# Reading a nanobody interface on a ribosomal protein N-acetylase

A phenylalanine sits among acidic residues in a helical stretch of the target, a ribosomal protein N-acetylase from the Terrabacteria group. That stretch and nearby loops form the site a nanobody faces here. All structures and binding outcomes below are computed, and none has been measured.

Target sequence: MSCVLETIRLQLRSCQIEDVQIVHMLWINDCIRYFLFDNRVISLDEAQSFVEDSLANFEQHGYGIWLVFERGNDSLVGFAGFLPSQQGTPSLIYGIHPDRWGCGYATEAASAVLNYALENLALSKVRADVDEPNVASVRVLEKLRMRRIGDAIVNGHPLIYFERSRSEESINS

Starting nanobody: QLQLVESGGGLVQAGGSMRLSCAASRNVNFKEMGWHRQAPGKQRELVAKILDDRTYYADSVKGRFTISRDNTKNTVYLQMNSLKVEDTAVYYCAAHFGRPPFEYWGQGTQVTVSS

A model of the two together, with the target as the first chain:
């Protein structure tokens, strides 16, 4: 059974094995893959592996990758969700098809999955990493009220790390 | 589900050699593959990795361990020579598509070096 989230304009549903071609098409788009896969064009077999991992993650953790559709017409907008980490704090990921940019969809979709993780799954915190030059994604994470907690160079790429906790007390420091 | 499967661990005497292998269950093109280890009561530490064409080693294993990979089989190897008791640990294979969120880990294989 798929996990479904709804917003004012969007319906998010967990990706299923039948969605492998859709996921592949979305993730090989040059604007999306540029930061997501360091500009690599993943194969259909690799996309299938990511979808299968997402199905397992939903079973184990209650989260994974959602495909994002516009309500009313089922038009594909993008994806949003979480990947587990070795340390147990899941990492937020999302991407919007470039034909749908400029409409606030990234923030709307990411907010939906973020609220689901913190409220419905009651996770204590979530993280995100973003390439420093990816200014649009940095702005989305800031709109989601995620806090910058550090940076690092990973495989030659400057990354910024963000975090948000479910019951964080707000203190100026 | 994509899996990394380690093999080659076991018991070996100090001064001996052992070769670990790790294969991905699917033909995927990882940017990075490598080995970490965790001794009892210690944190997991990087032992060796291959990133593209470059190799990296922890200081404690330099000159004794050699990492290699066969990109056509998505398999990474760790040749461990001149083994010491302090090399005793669970060795974990790790692979990565280039960015932190897309990482995979094996279940680990025990290496025990007896004196």

Numbering runs sequentially along each chain, without an antibody scheme. Every substitution is in the binder, and each design is compared with the parent, the best design so far. Only improvements are carried forward.

## 1. P100N

Would P100N be a gain or a loss for predicted binding?

Result: Neither one. In CDR3, proline rests against target L159, which asparagine only grazes. Binder G98 loses a hydrogen bond while K31 and R99 gain packing, so the changes may offset each other.

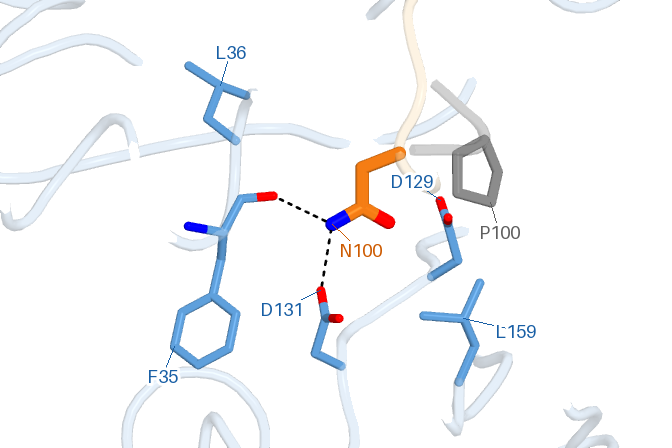
P100N near target L36, D129 and L159, with the old binder laid onto the new pose (old side chain gray, new orange, target residues blue). The close-ups each come from a single predicted structure, whose polar contacts are dashed; the text counts only contacts that most of the models share.

## 2. L51V

Is L51V expected to make the binder stick better?

Result: No, predicted binding stays roughly where it was. Both side chains pack against target N155 from CDR2, so the shorter one seems sufficient.

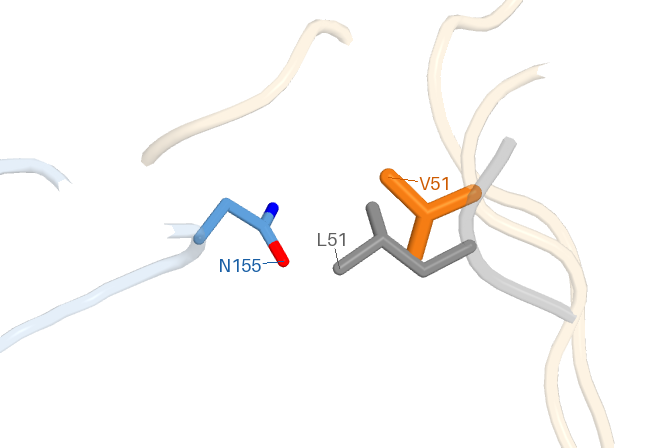
L51V beside target N155.

## 3. F97E

What is the predicted consequence of F97E?

Result: Decline, and a steep one. The CDR3 ring lies against target E46 and F50, whereas the variant has no reliable placement. Glutamate probably sacrifices aromatic packing and repels target E46.

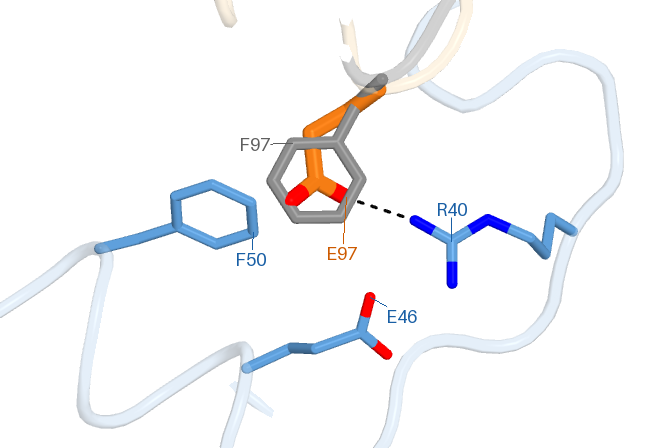
F97E with target R40, E46 and F50.

## 4. E103L

Would E103L be a gain or a loss?

Result: A large predicted loss. This CDR3 glutamate only brushes target S85 and Q86, yet leucine leaves the complex uncertain. Such light contacts do not explain the drop.

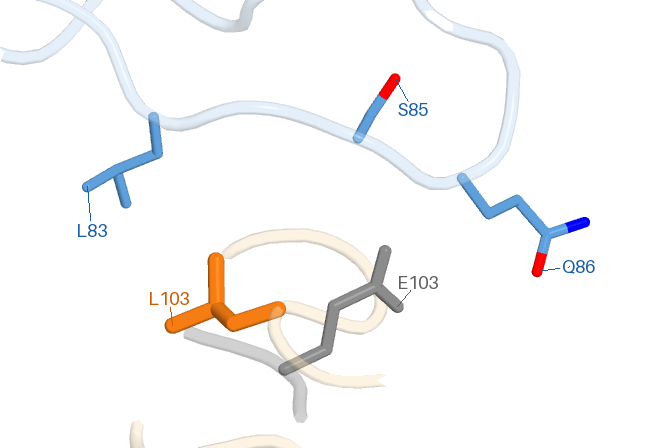
E103L with target L83, S85 and Q86.

## 5. R99M

Does R99M help the binder hold the target?

Result: No, it makes predicted binding worse. The CDR3 arginine forms a salt bridge with target D131 and a hydrogen bond to the backbone of target F35. Methionine can reproduce neither, which may contribute, but its pose is too uncertain to tell.

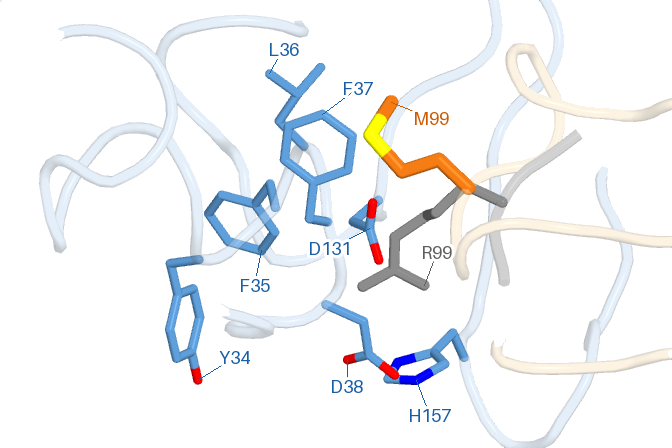
R99M with target F35, D38 and D131.

## 6. N29Y

Which word describes the predicted effect of N29Y?

Result: Decline, by a wide margin. In CDR1, asparagine makes backbone hydrogen bonds with target R40 and E46. Tyrosine yields no convincing arrangement, perhaps because its bulk obstructs that close approach.

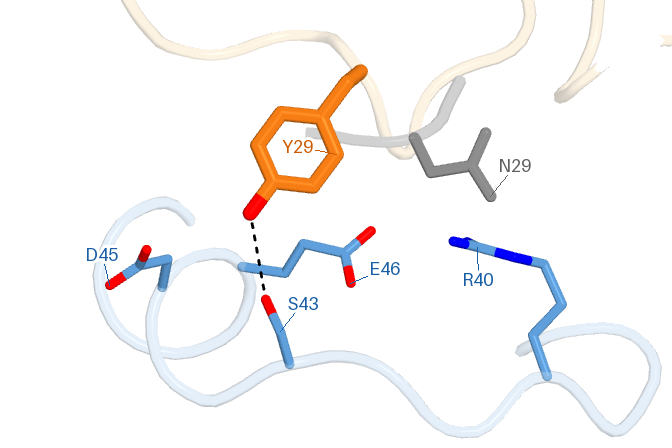
N29Y with target R40, D45 and E46.

## 7. P101R

Is P101R a gain or a loss for binding?

Result: A predicted gain, making this the new parent. The CDR3 proline packs against target L83 and I93, while arginine merely skims L83. The binder shifts, bringing its P100 against target L36 and F37 as its N29 and G98 lose backbone hydrogen bonds. Any benefit may come from repositioning the loop.

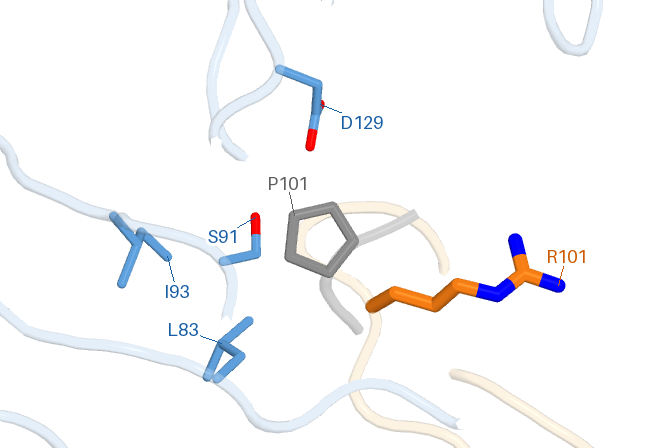
P101R with target L83, I93 and D129.

## 8. L51I

Does L51I make the binder stick better?

Result: No, modelled binding is about the same. The CDR2 leucine now hardly reaches target N155, and isoleucine has no lasting contact, so little appears to be at stake.

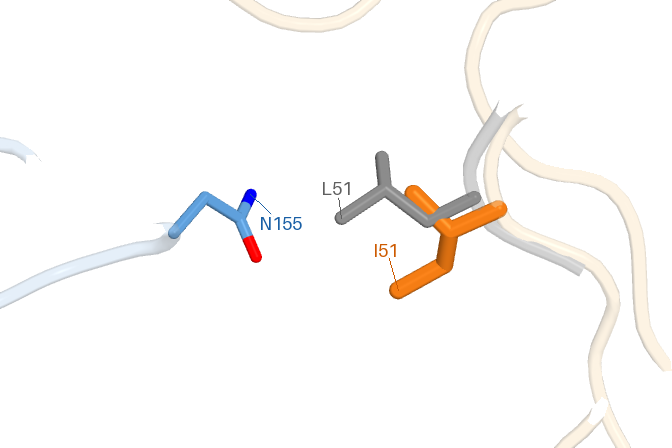
L51I beside target N155.

## 9. N29V, F97W, R99S and R101S

What is predicted for N29V, F97W, R99S and R101S together?

Result: Decline, and a severe one. In the parent, binder F97 packs against target E46 and F50, and binder R99 forms salt bridges with target D38, D129 and D131. The other two positions make little contact. The variant cannot be placed reliably, and no single substitution can be blamed.

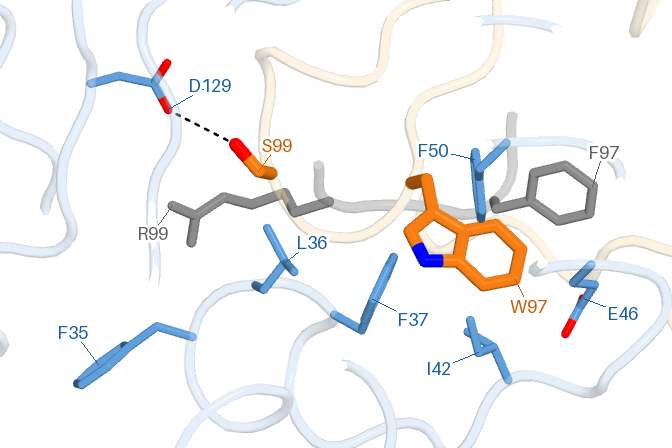
R99S and F97W with target F37, E46, F50 and D129.

## 10. R99G

Would R99G be a gain or a loss in the model?

Result: Neither one. Glycine gives up the salt bridges, but the pose shifts: binder L2 gains a backbone hydrogen bond and binder R26 a salt bridge, both with target D53. These may compensate.

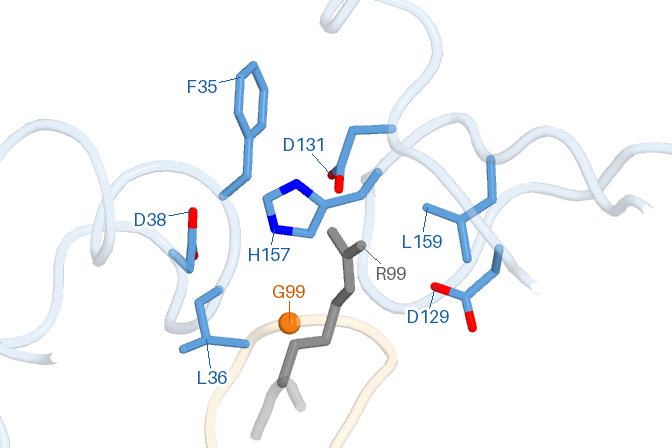
R99G with target D38, D129 and D131.

## 11. R26K

Does R26K strengthen binding?

Result: No, the prediction hardly moves. In CDR1, lysine drops the hydrogen bond to target S49 but keeps the salt bridge with target E52, suggesting that charge matters more here.

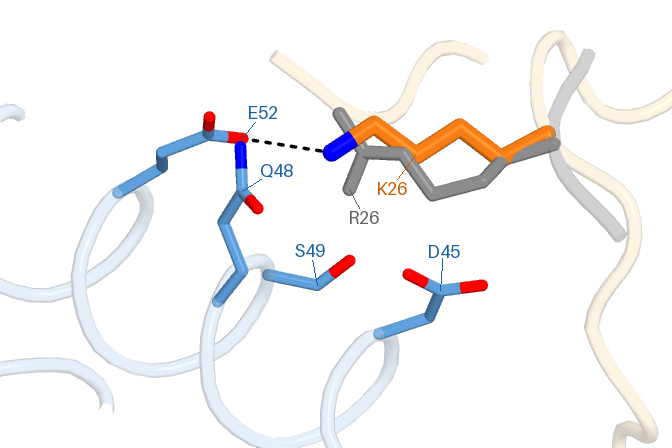
R26K with target S49 and E52.

## 12. K31E

What word sums up the computed effect of K31E?

Result: Decline, and a sharp one. This CDR1 lysine has no steady partner in the parent, yet glutamate leaves no dependable pose. Repulsion is possible, since the lysine pairs with target D38 in the starting design.

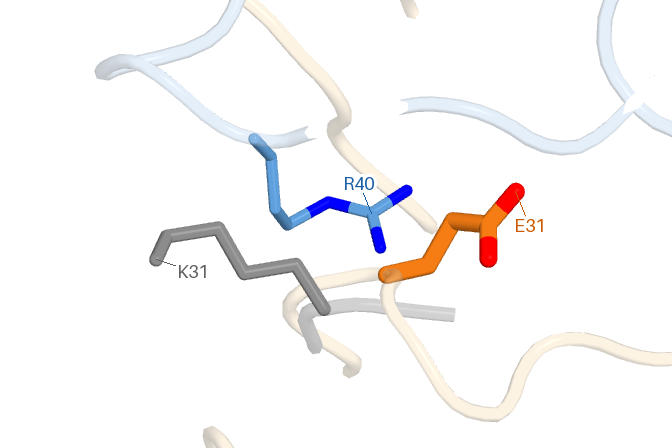
K31E beside target R40.

## 13. F97L, G98I, E103N and Y104V

Do F97L, G98I, E103N and Y104V add up to a gain or a loss?

Result: A large predicted loss. In the parent's CDR3, F97 lies against target E46 and F50, G98 grazes target R40, and E103 and Y104 hydrogen-bond to target Q86 and D53, respectively. The variant's placement is unresolved, and the four effects cannot be separated.

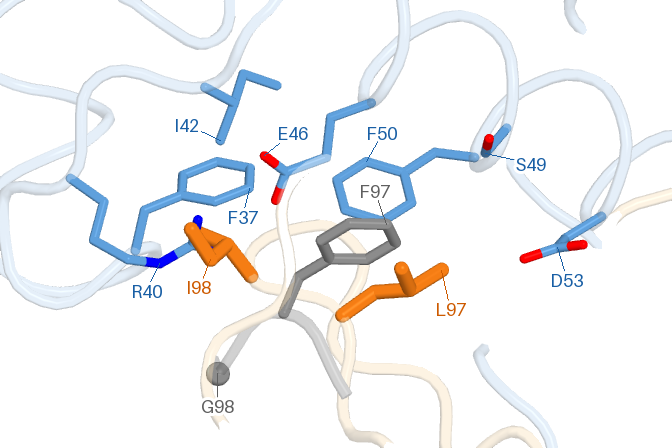
F97L and G98I near target R40, E46 and F50, with the variant laid onto the parent's pose.

## 14. R99S

Does the binder stick better with R99S?

Result: No, predicted binding is worse. Serine cannot keep arginine's salt bridges to the target aspartates, and no clear pose emerges. Because glycine is tolerated, lost charge alone cannot be the explanation.

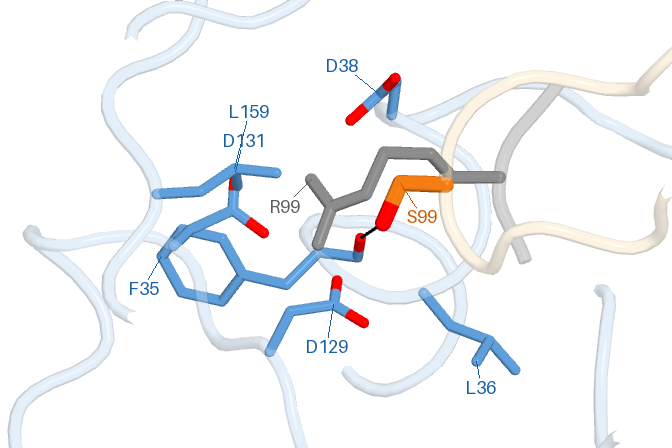
R99S with target D38, D129 and D131.

## 15. V28I

How does V28I affect predicted binding?

Result: Improvement, and a large one, so this becomes the parent. In CDR1, valine just brushes target D45, whereas isoleucine packs against target E46. Binder N29 regains its backbone hydrogen bonds to target R40 and E46, and binder K31 meets target N155. The extra carbon plausibly helps seat the loop.

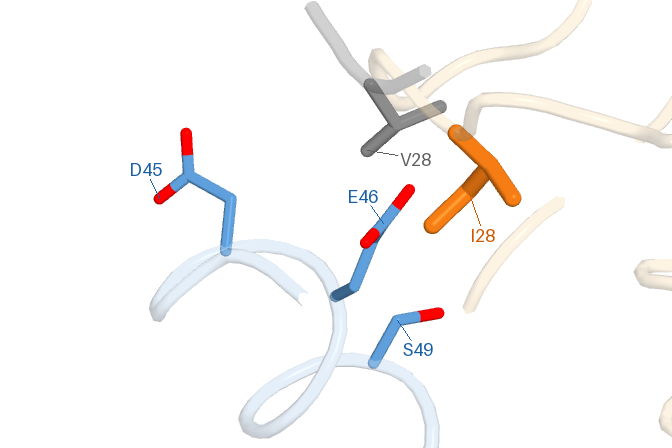
V28I with target D45, E46 and S49.

## 16. N29G, T55P, H96F and R99K

Would N29G, T55P, H96F and R99K together be a gain or a loss?

Result: A predicted gain, and all four are kept. Glycine preserves the backbone hydrogen bonds to target R40 and E46. Positions 55 (CDR2) and 96 (CDR3) have no steady contact before or after, and lysine loses arginine's salt bridges. Elsewhere, binder I28 gains packing with target F50, and binder E103 with target S85. No one substitution can take the credit.

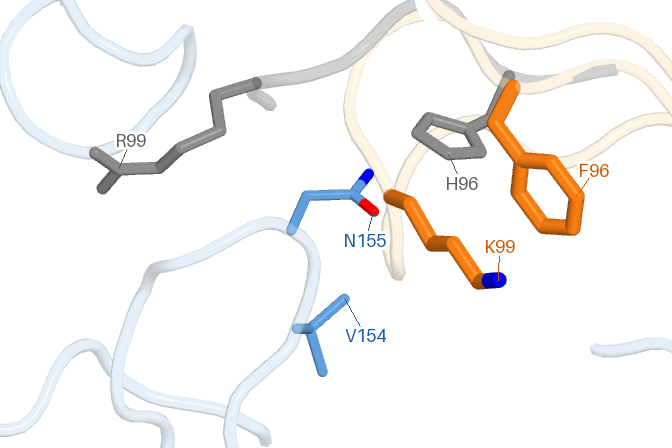
R99K and H96F with target V154 and N155, the old binder laid onto the new pose.

## 17. F97H

Does F97H tighten the binder's hold?

Result: No, predicted binding is far worse. Phenylalanine nestles among target F37, R40, I42, E46 and F50. Histidine hydrogen-bonds to target R40 and E46 but packs only against F50, and binder I28 loses its own contact with that ring. Polar bonds seem a poor exchange for broad nonpolar packing.

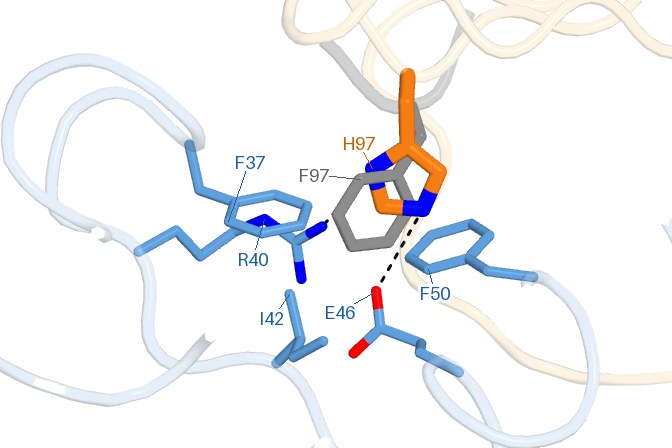
F97H with target F37, R40, I42, E46 and F50.

## What does this target want from a binder?

Design 16 is the best overall, predicted to bind far better than the start and modelled with a confident interface. It carries V28I, N29G, T55P, H96F, R99K and P101R.

Final nanobody: QLQLVESGGGLVQAGGSMRLSCAASRNIGFKEMGWHRQAPGKQRELVAKILDDRPYYADSVKGRFTISRDNTKNTVYLQMNSLKVEDTAVYYCAAFFGKPRFEYWGQGTQVTVSS

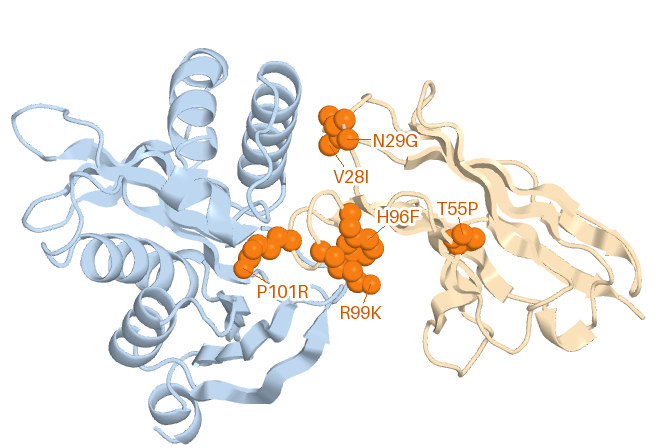
The final complex, with the target pale blue, the binder pale orange and side chains that differ from the start as orange spheres.

The predictions favor a nonpolar cluster around target F50: phenylalanine at binder position 97, isoleucine at 28, and binder F102, which is never varied. Beside it, binder position 29 makes backbone hydrogen bonds to target R40 and E46, as either glycine or asparagine.

Around this core, the models favor a positive side chain at binder position 26, facing target E52. They also retain binder E103 and Y104 as hydrogen-bond partners for target Q86 and D53, though Y104 is never tested alone. Binder position 99 depends on context: methionine and serine fare worse than arginine, yet the best design makes no salt bridge there.

The predictions argue against glutamate or histidine at binder position 97, a bulky ring at 29, negative charge at 31 and leucine at 103. They also caution against judging a residue by its contacts alone, since arginine is favored at 101 despite touching the target less than proline does.